# Tuning a minibinder against transketolase

Our target is a bacterial transketolase, possibly a single domain of it.

Target sequence: MSDLVSKQDVMKELFKYFEADEKMVLLAGDMGFAVLDDFFKIPNRAYNIGINEQATVSFVAGMCMCGLKPIIYSQIPFITMRAFEQLRYDVNEHNLNVKIIGVGANDYFAQLGRSHCMGEDDIKLISILENILILSPTKENVSKAVREMIEHNGPVYMRSL

Starting binder: MEGEVVIIKANGKEYKARVMREFKLKSGKEFVVVKFLPGSEASDEYAGLLTVFALDKDGEIVLVNPKELSQEDQQEIQEVRQEVREEN

This is the structural model for those sequences.
């Protein structure tokens, strides 16, 4: 069984693109500040969305229309289950060019209780949405996977621990 | 502005949209929910999509700046957007 990559390794790779491309915008849930410190040092490029994943998906279309490249960073149950309606009707149906980094895969946050755990049910749920590319990178291929996510013209859901 | 068709200019493109709801938050900040309409190659891609934009002090439609929104502001916006979706 492959080792699913950590959120730290994903975001370290992603920051290389983020630093080089002024159009990239990070929309982060109320979490992960140590992982995201470098992102928040760049003015007006990273935003804390708190617990409002549903509202954030609603803003993403406007950002895409303005030529921005939104990236949502949030815990898997909150961005997949809680916001599923928005992912279905806004992201999937209109093939929005938004990238989603889901953290806490495979019960990684079991110590925080069932609300933070989906096992692999996030894959089943997102698989219903046929336009969303699902990536499950490992330590060995994280650089290639992040590049694939950024270069993909359409929505991507990348899983991480 | 509710019911009106407007042209939203973004990234060198023009998007035709209908204003579905104009609303003000408890904070006093003003927003619109728009539904994109067909009418150009750029606009056809998003036709039917409901999107939220802010209104600036001059009444111009501008991109929402999340830095300026409290969590309560964001929740109020989501509630209005959901009402519009359920009505249409």
């Amino acid at each position: 069984m492959s080792d699913l990559v950590s959120k730290q390794d994903v975001m370290k790779e992603l920051f290389k693109y983020f630093e080089a491309d002024e159009k990239m915008v990070l929309l982060a849930g109320d979490m992960g500040f140590a992982v995201l410190d470098d992102f928040f040092k760049i003015p007006n490029r990273a935003y804390n969305i708190g617990i409002n994943e549903q509202a954030t998906v609603s803003f993403v279309a406007g950002m895409c229309m303005c030529g921005l490249k939104p990236i949502i960073y949030s815990q898997i149950p909150f961005i997949t289950m809680r916001a599923f309606e928005q992912l279905r009707y806004d992201v999937n149906e209109h093939n929005l060019n938004v990238k989603i980094i889901g953290v806490g895969a495979n019960d990684y946050f079991a110590q925080l209780g069932r609300s933070h755990c989906m096992g692999e049910d996030d894959i089943k749920l997102i698989s219903i949405l046929e336009n969303i590319l699902i990536l499950s990178p490992t330590k060995e291929n994280v650089s290639k996977a992040v590049r694939e996510m950024i270069e993909h013209n359409g929505p991507v859901y990348m899983r991480s621990l | 502005m509710e019911g009106e068709v407007v042209i939203i200019k973004a990234n060198g493109k023009e998007y035709k949209a209908r204003v579905m709801r104009e609303f003000k938050l408890k904070s006093g900040k003003e927003f619109v929910v728009v539904k994109f309409l067909p009418g150009s190659e750029a606009s056809d891609e998003y036709a039917g999509l409901l999107t939220v934009f802010a209104l600036d002090k001059d009444g111009e439609i501008v991109l929402v700046n999340p830095k300026e929104l409290s969590q309560e502001d964001q929740q109020e916006i989501q509630e209005v957007r959901q009402e519009v979706r359920e009505e249409n």

Every structure and every change in binding here is a computational prediction, and none has been checked by measurement.

## Asn11Gln

We begin with Asn11Gln, whose predicted affinity about equals that of the baseline, our starting design. Asn11 sits in a binder loop against the target's Cys66. Glutamine, one carbon longer, keeps that contact, reaches the target's Gly67 and hydrogen-bonds to the backbone of its Met65. An exposed hydrogen bond may be worth little more than the one to water it replaces.

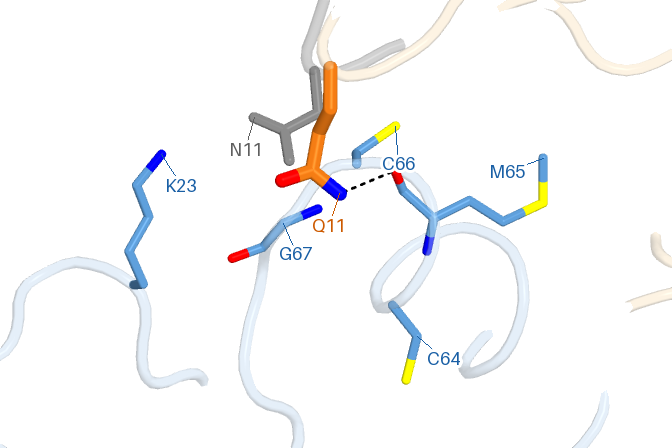
Asn11Gln near the target's Met65, Cys66 and Gly67, with the old side chain in gray, the new one in orange and target residues in blue. Dashes in these pictures mark polar contacts in a single prediction; only those that persist from model to model count as bonds in the text.

## Arg81Asn

Applied to this binder, Arg81Asn is predicted to be neutral for binding. Arg81, on the binder's second helix, rests against the target's Ser58, hydrogen-bonds to it and forms a salt bridge with the target's Asp90. Asparagine keeps only the hydrogen bond. So the salt bridge looks dispensable, perhaps because the binder's Arg85 also pairs with Asp90.

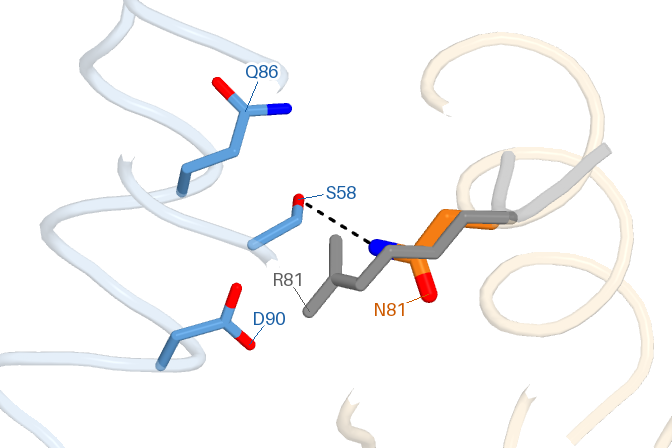
Arg81Asn with the target's Ser58, Gln86 and Asp90.

## Asn11Phe

The Asn11Phe mutant's predicted affinity for the target decreases. The ring gives up the target's Cys66 and lies against its Leu68 instead. The binder's two nearby tyrosines, Tyr15 and Tyr46, gain hydrogen bonds to the target backbone, but its Leu63 loses the target's Gly62 and Cys66, and its Pro66 loses the target's Tyr47. We can infer that a rigid, bulky ring here unsettles the neighboring packing.

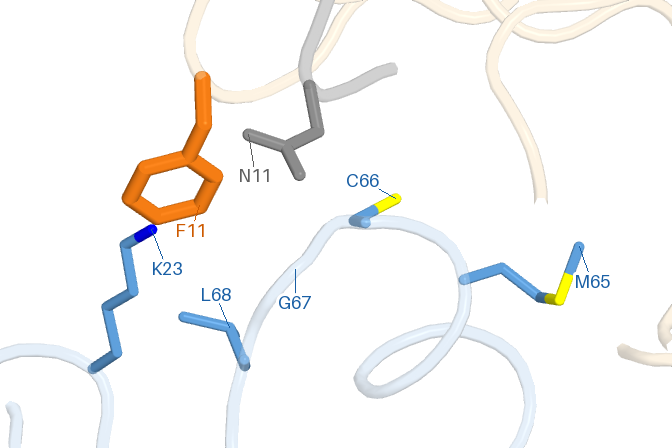
Asn11Phe with the target's Cys66, Gly67 and Leu68.

## Tyr15His

Seemingly, the Tyr15His mutant's modelled affinity is about the same as the baseline's. Tyr15, on the binder's second strand, leans on the target's Met65. Histidine does too, and adds a hydrogen bond to that residue's backbone. Elsewhere, the binder's Glu45 gains hydrogen bonds to the target's His94 and Asn95, while its Asn11 loses Cys66 and its Arg85 loses the salt bridge to Glu85 on the target. Gains and losses may cancel.

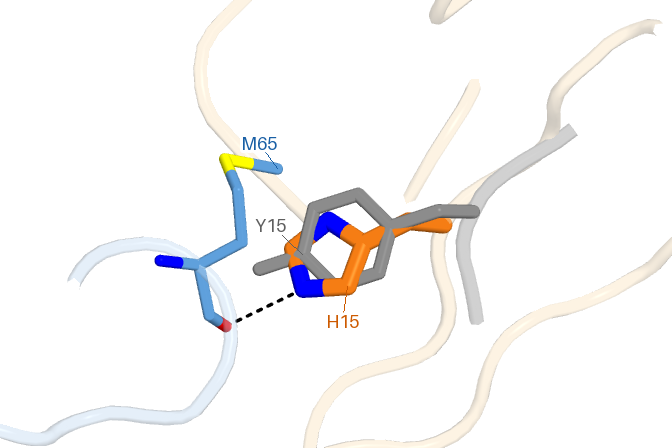
Tyr15His beside the target's Met65.

## Gln78Leu

The affinity conferred by Gln78Leu is expected to roughly match that of the baseline. From the binder's second helix, glutamine and leucine both touch the target's Gln54 and Ala55. The greasier side chain finds no new partner, which suggests there is little more to bury here.

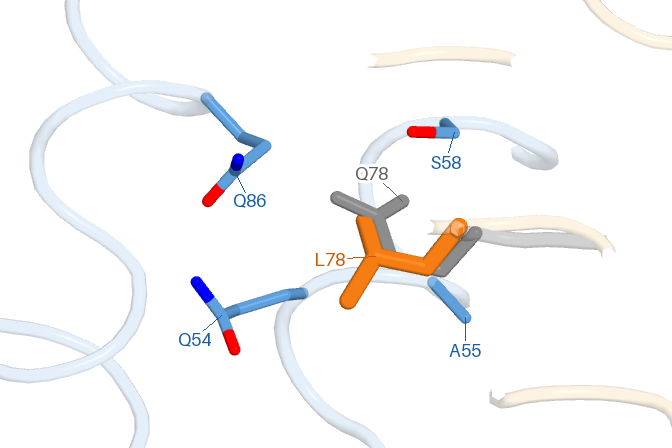
Gln78Leu with the target's Gln54, Ala55 and Ser58.

## Asn11Met

In this binder, Asn11Met is predicted to make no real difference to binding. Methionine keeps the target's Cys66 and extends to its Gly67, as glutamine does. This loop position appears to accept a flexible side chain, polar or not, without rewarding it.

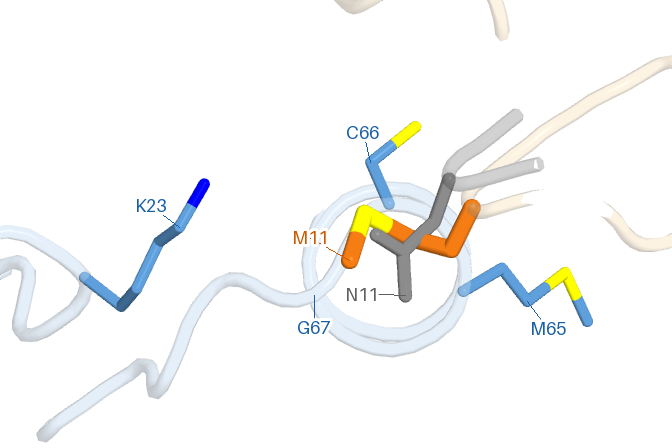
Asn11Met with the target's Met65, Cys66 and Gly67.

## Val64Tyr

For the Val64Tyr mutant, computed affinity falls. Val64 lies in a binder loop against the target's Phe59. Tyrosine touches the same ring and nothing new, while the binder's Pro66 comes away from the target's Met63 and its Leu69 from Phe59. A plausible reading is that the larger side chain props the loop off the surface.

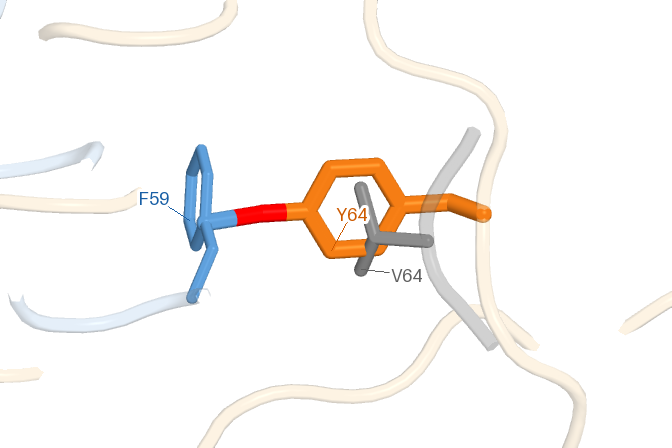
Val64Tyr beside the target's Phe59.

## Glu4Lys

The Glu4Lys mutant seems, in the prediction, to bind about as well as the baseline. Position 4 is on the binder's first strand, and neither residue makes a lasting contact with the target, so the reversed charge has no direct partner.

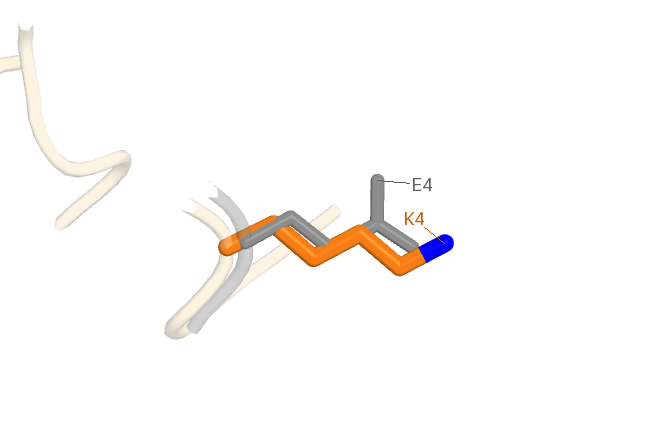
Glu4Lys, with no target residue close enough to be drawn.

## Gln74Phe

The predicted affinity conferred by Gln74Phe exceeds that of the baseline. Gln74, on the binder's second helix, touches only the target's Asn52. Phenylalanine keeps that contact and also reaches the target's Ile49 and Phe59, and the binder's Thr51 picks up a hydrogen bond to the backbone of the target's Ser58. The ring probably covers a hydrophobic patch that glutamine leaves unused. We carry Phe74 forward in a new baseline.

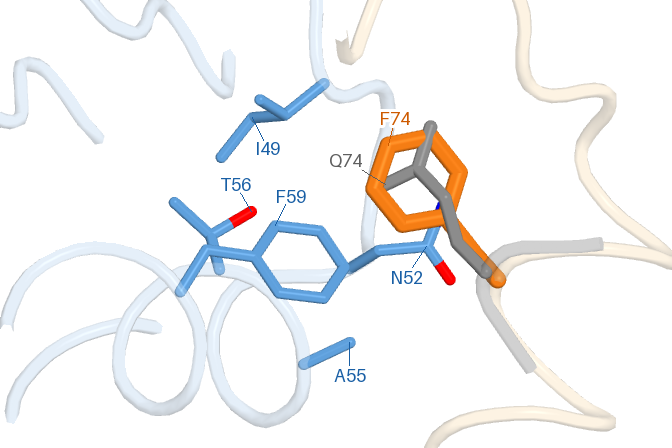
Gln74Phe with the target's Ile49, Asn52 and Phe59.

## Glu45Lys

Applied to this baseline, Glu45Lys is predicted to be neutral. Glu45, on the binder's first helix, hydrogen-bonds to the target's His94 through its backbone, whereas lysine only grazes His94 and Asn95. The binder's Thr51 also loses its new hydrogen bond. Neither bond appears to be essential.

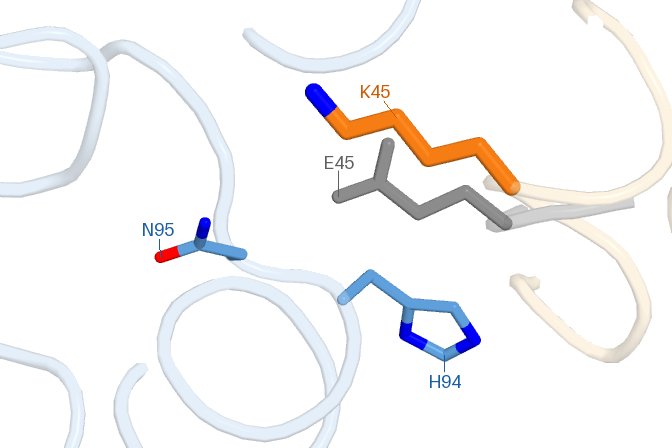
Glu45Lys near the target's His94 and Asn95.

## Phe53Trp

The Phe53Trp mutant's computed affinity increases. Phe53, on the binder's fourth strand, lies over the target's Gly62, where the lack of a side chain leaves room for a ring. Tryptophan stays there and spreads onto the target's Met65 and Cys66. That broader nonpolar contact likely outweighs two losses: the binder's Leu49 leaves the target's Ala61, and its Thr51 lets go of the target's Ser58. Trp53 joins Phe74 in the baseline.

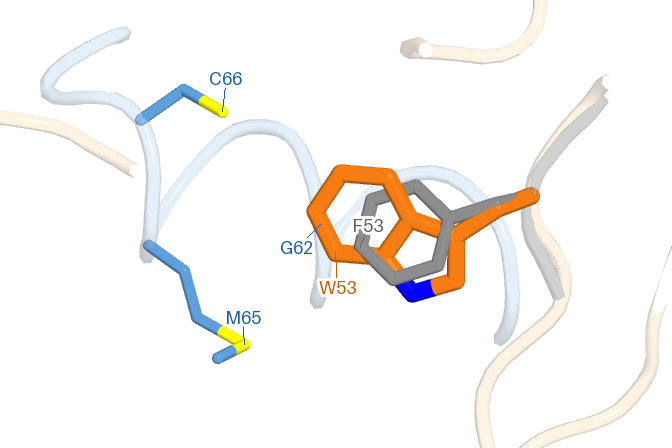
Phe53Trp with the target's Gly62, Met65 and Cys66.

## Asn11Gln, revisited

On this new background, the Asn11Gln mutant's predicted affinity seems the same as the baseline's. Asparagine now touches the target's Cys66 and Gly67. Glutamine keeps both, and adds contact with the target's Met65 and a hydrogen bond to its backbone. Again, more contacts need not mean a better design.

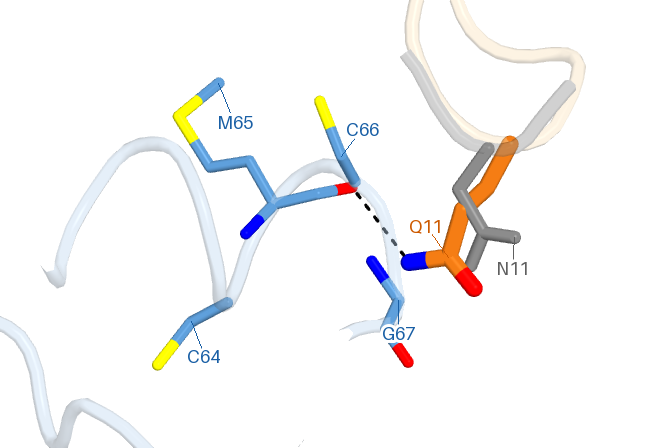
Asn11Gln with the target's Cys64, Met65, Cys66 and Gly67.

## Ile77Tyr

The affinity conferred by Ile77Tyr is predicted to trail that of the baseline. Ile77, about a helical turn from Phe74, rests on the target's Phe59. Tyrosine holds that contact and adds the target's Ala55. Around it, the binder's Val52 and Leu69 leave Phe59 and its Pro66 moves in. Crowding beside Phe74 is possible, but the contacts alone do not settle the cause.

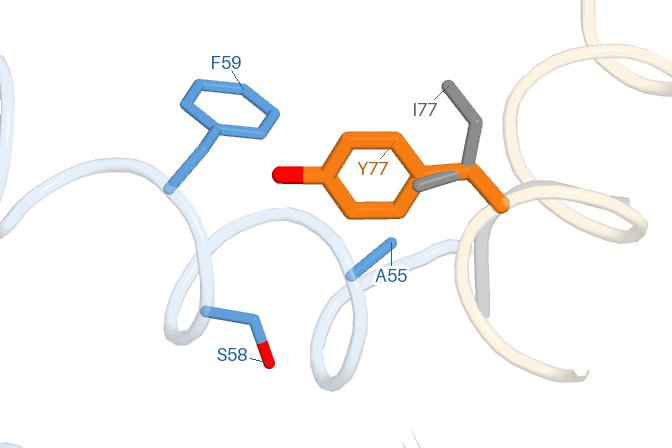
Ile77Tyr with the target's Ala55, Ser58 and Phe59.

## Leu49Ser

For this binder, Leu49Ser is expected to be neutral for binding. Leu49, on the binder's fourth strand, touches the target's Asp90 and His94, and the small, polar serine keeps only His94. The binder's Val52 gains a backbone-to-backbone hydrogen bond with the target's Ser58. At the target's Phe59, the binder's Pro66 arrives as its Val52, Leu69 and Ile77 depart. Leucine's bulk seems unnecessary next to these polar partners.

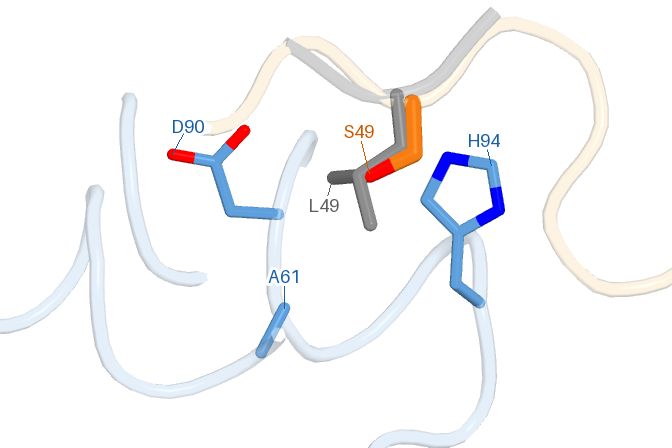
Leu49Ser with the target's Ala61, Asp90 and His94.

## Arg81His

The Arg81His mutant's modelled affinity rises. Histidine gives up arginine's salt bridge to the target's Asp90 and its hydrogen bond to the target's Ser58, and simply sits against Ser58. The binder's Phe74 now reaches the target's Ala55, and its Val52 makes the backbone hydrogen bond with Ser58.

Perhaps a compact ring lets the helix settle better. But Leu49Ser shows that same backbone bond, and the same exchange of partners around Phe59, without a predicted gain. Asparagine at position 81, tested on the starting design, is neutral, so shortening alone may not be enough. The contacts do not fully explain this result. We keep His81.

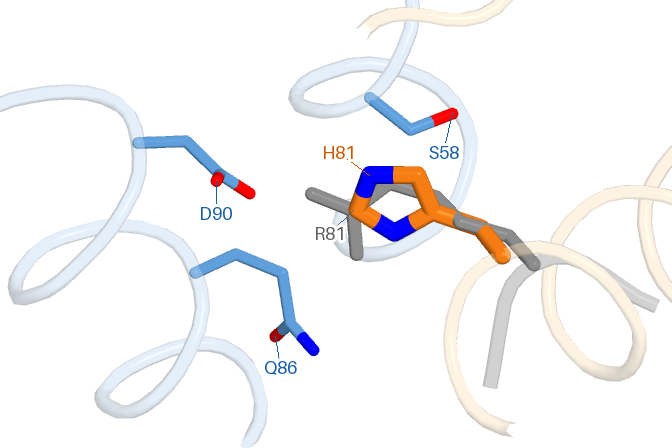
Arg81His with the target's Ser58, Gln86 and Asp90.

## Phe53Trp + Gln74Phe + Arg81His

Our best design combines these three substitutions. It is predicted to bind far better than the starting design, and its interface is modelled with confidence.

Final binder: MEGEVVIIKANGKEYKARVMREFKLKSGKEFVVVKFLPGSEASDEYAGLLTVWALDKDGEIVLVNPKELSQEDFQEIQEVHQEVREEN

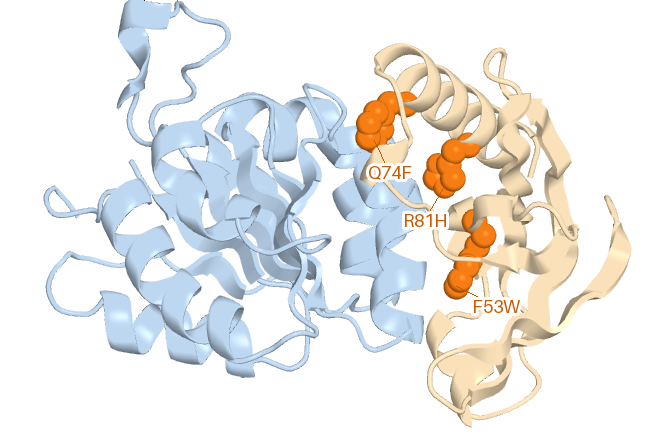
The whole final complex, with the target in pale blue, the binder in pale orange and the side chains that differ from the start as orange spheres.

## What this target wants from a binder

The predictions favor nonpolar cover along the target helix that runs from Gln54 to Cys66. They favor tryptophan at binder position 53, across the target's Gly62, Met65 and Cys66, and phenylalanine at position 74, against its Ile49, Asn52, Ala55 and Phe59. The binder's Ala10, Tyr15, Phe36, Tyr46, Leu63, Val64 and Pro66 fill out this hydrophobic face.

On the polar side, the predictions favor histidine over arginine at binder position 81, facing the target's Ser58. The binder's Arg85 keeps salt bridges to the target's Glu85 and Asp90, though its role is untested by substitution. Binder positions 4, 15, 45, 49 and 78 tolerate the replacements we have seen, and position 11 accepts flexible side chains.

What the predictions disfavor is phenylalanine at binder position 11 and tyrosine at 64 or 77. So a larger ring is no general remedy: it appears to pay where it spreads over open hydrophobic surface, and extra hydrogen bonds at the rim bring no clear predicted gain.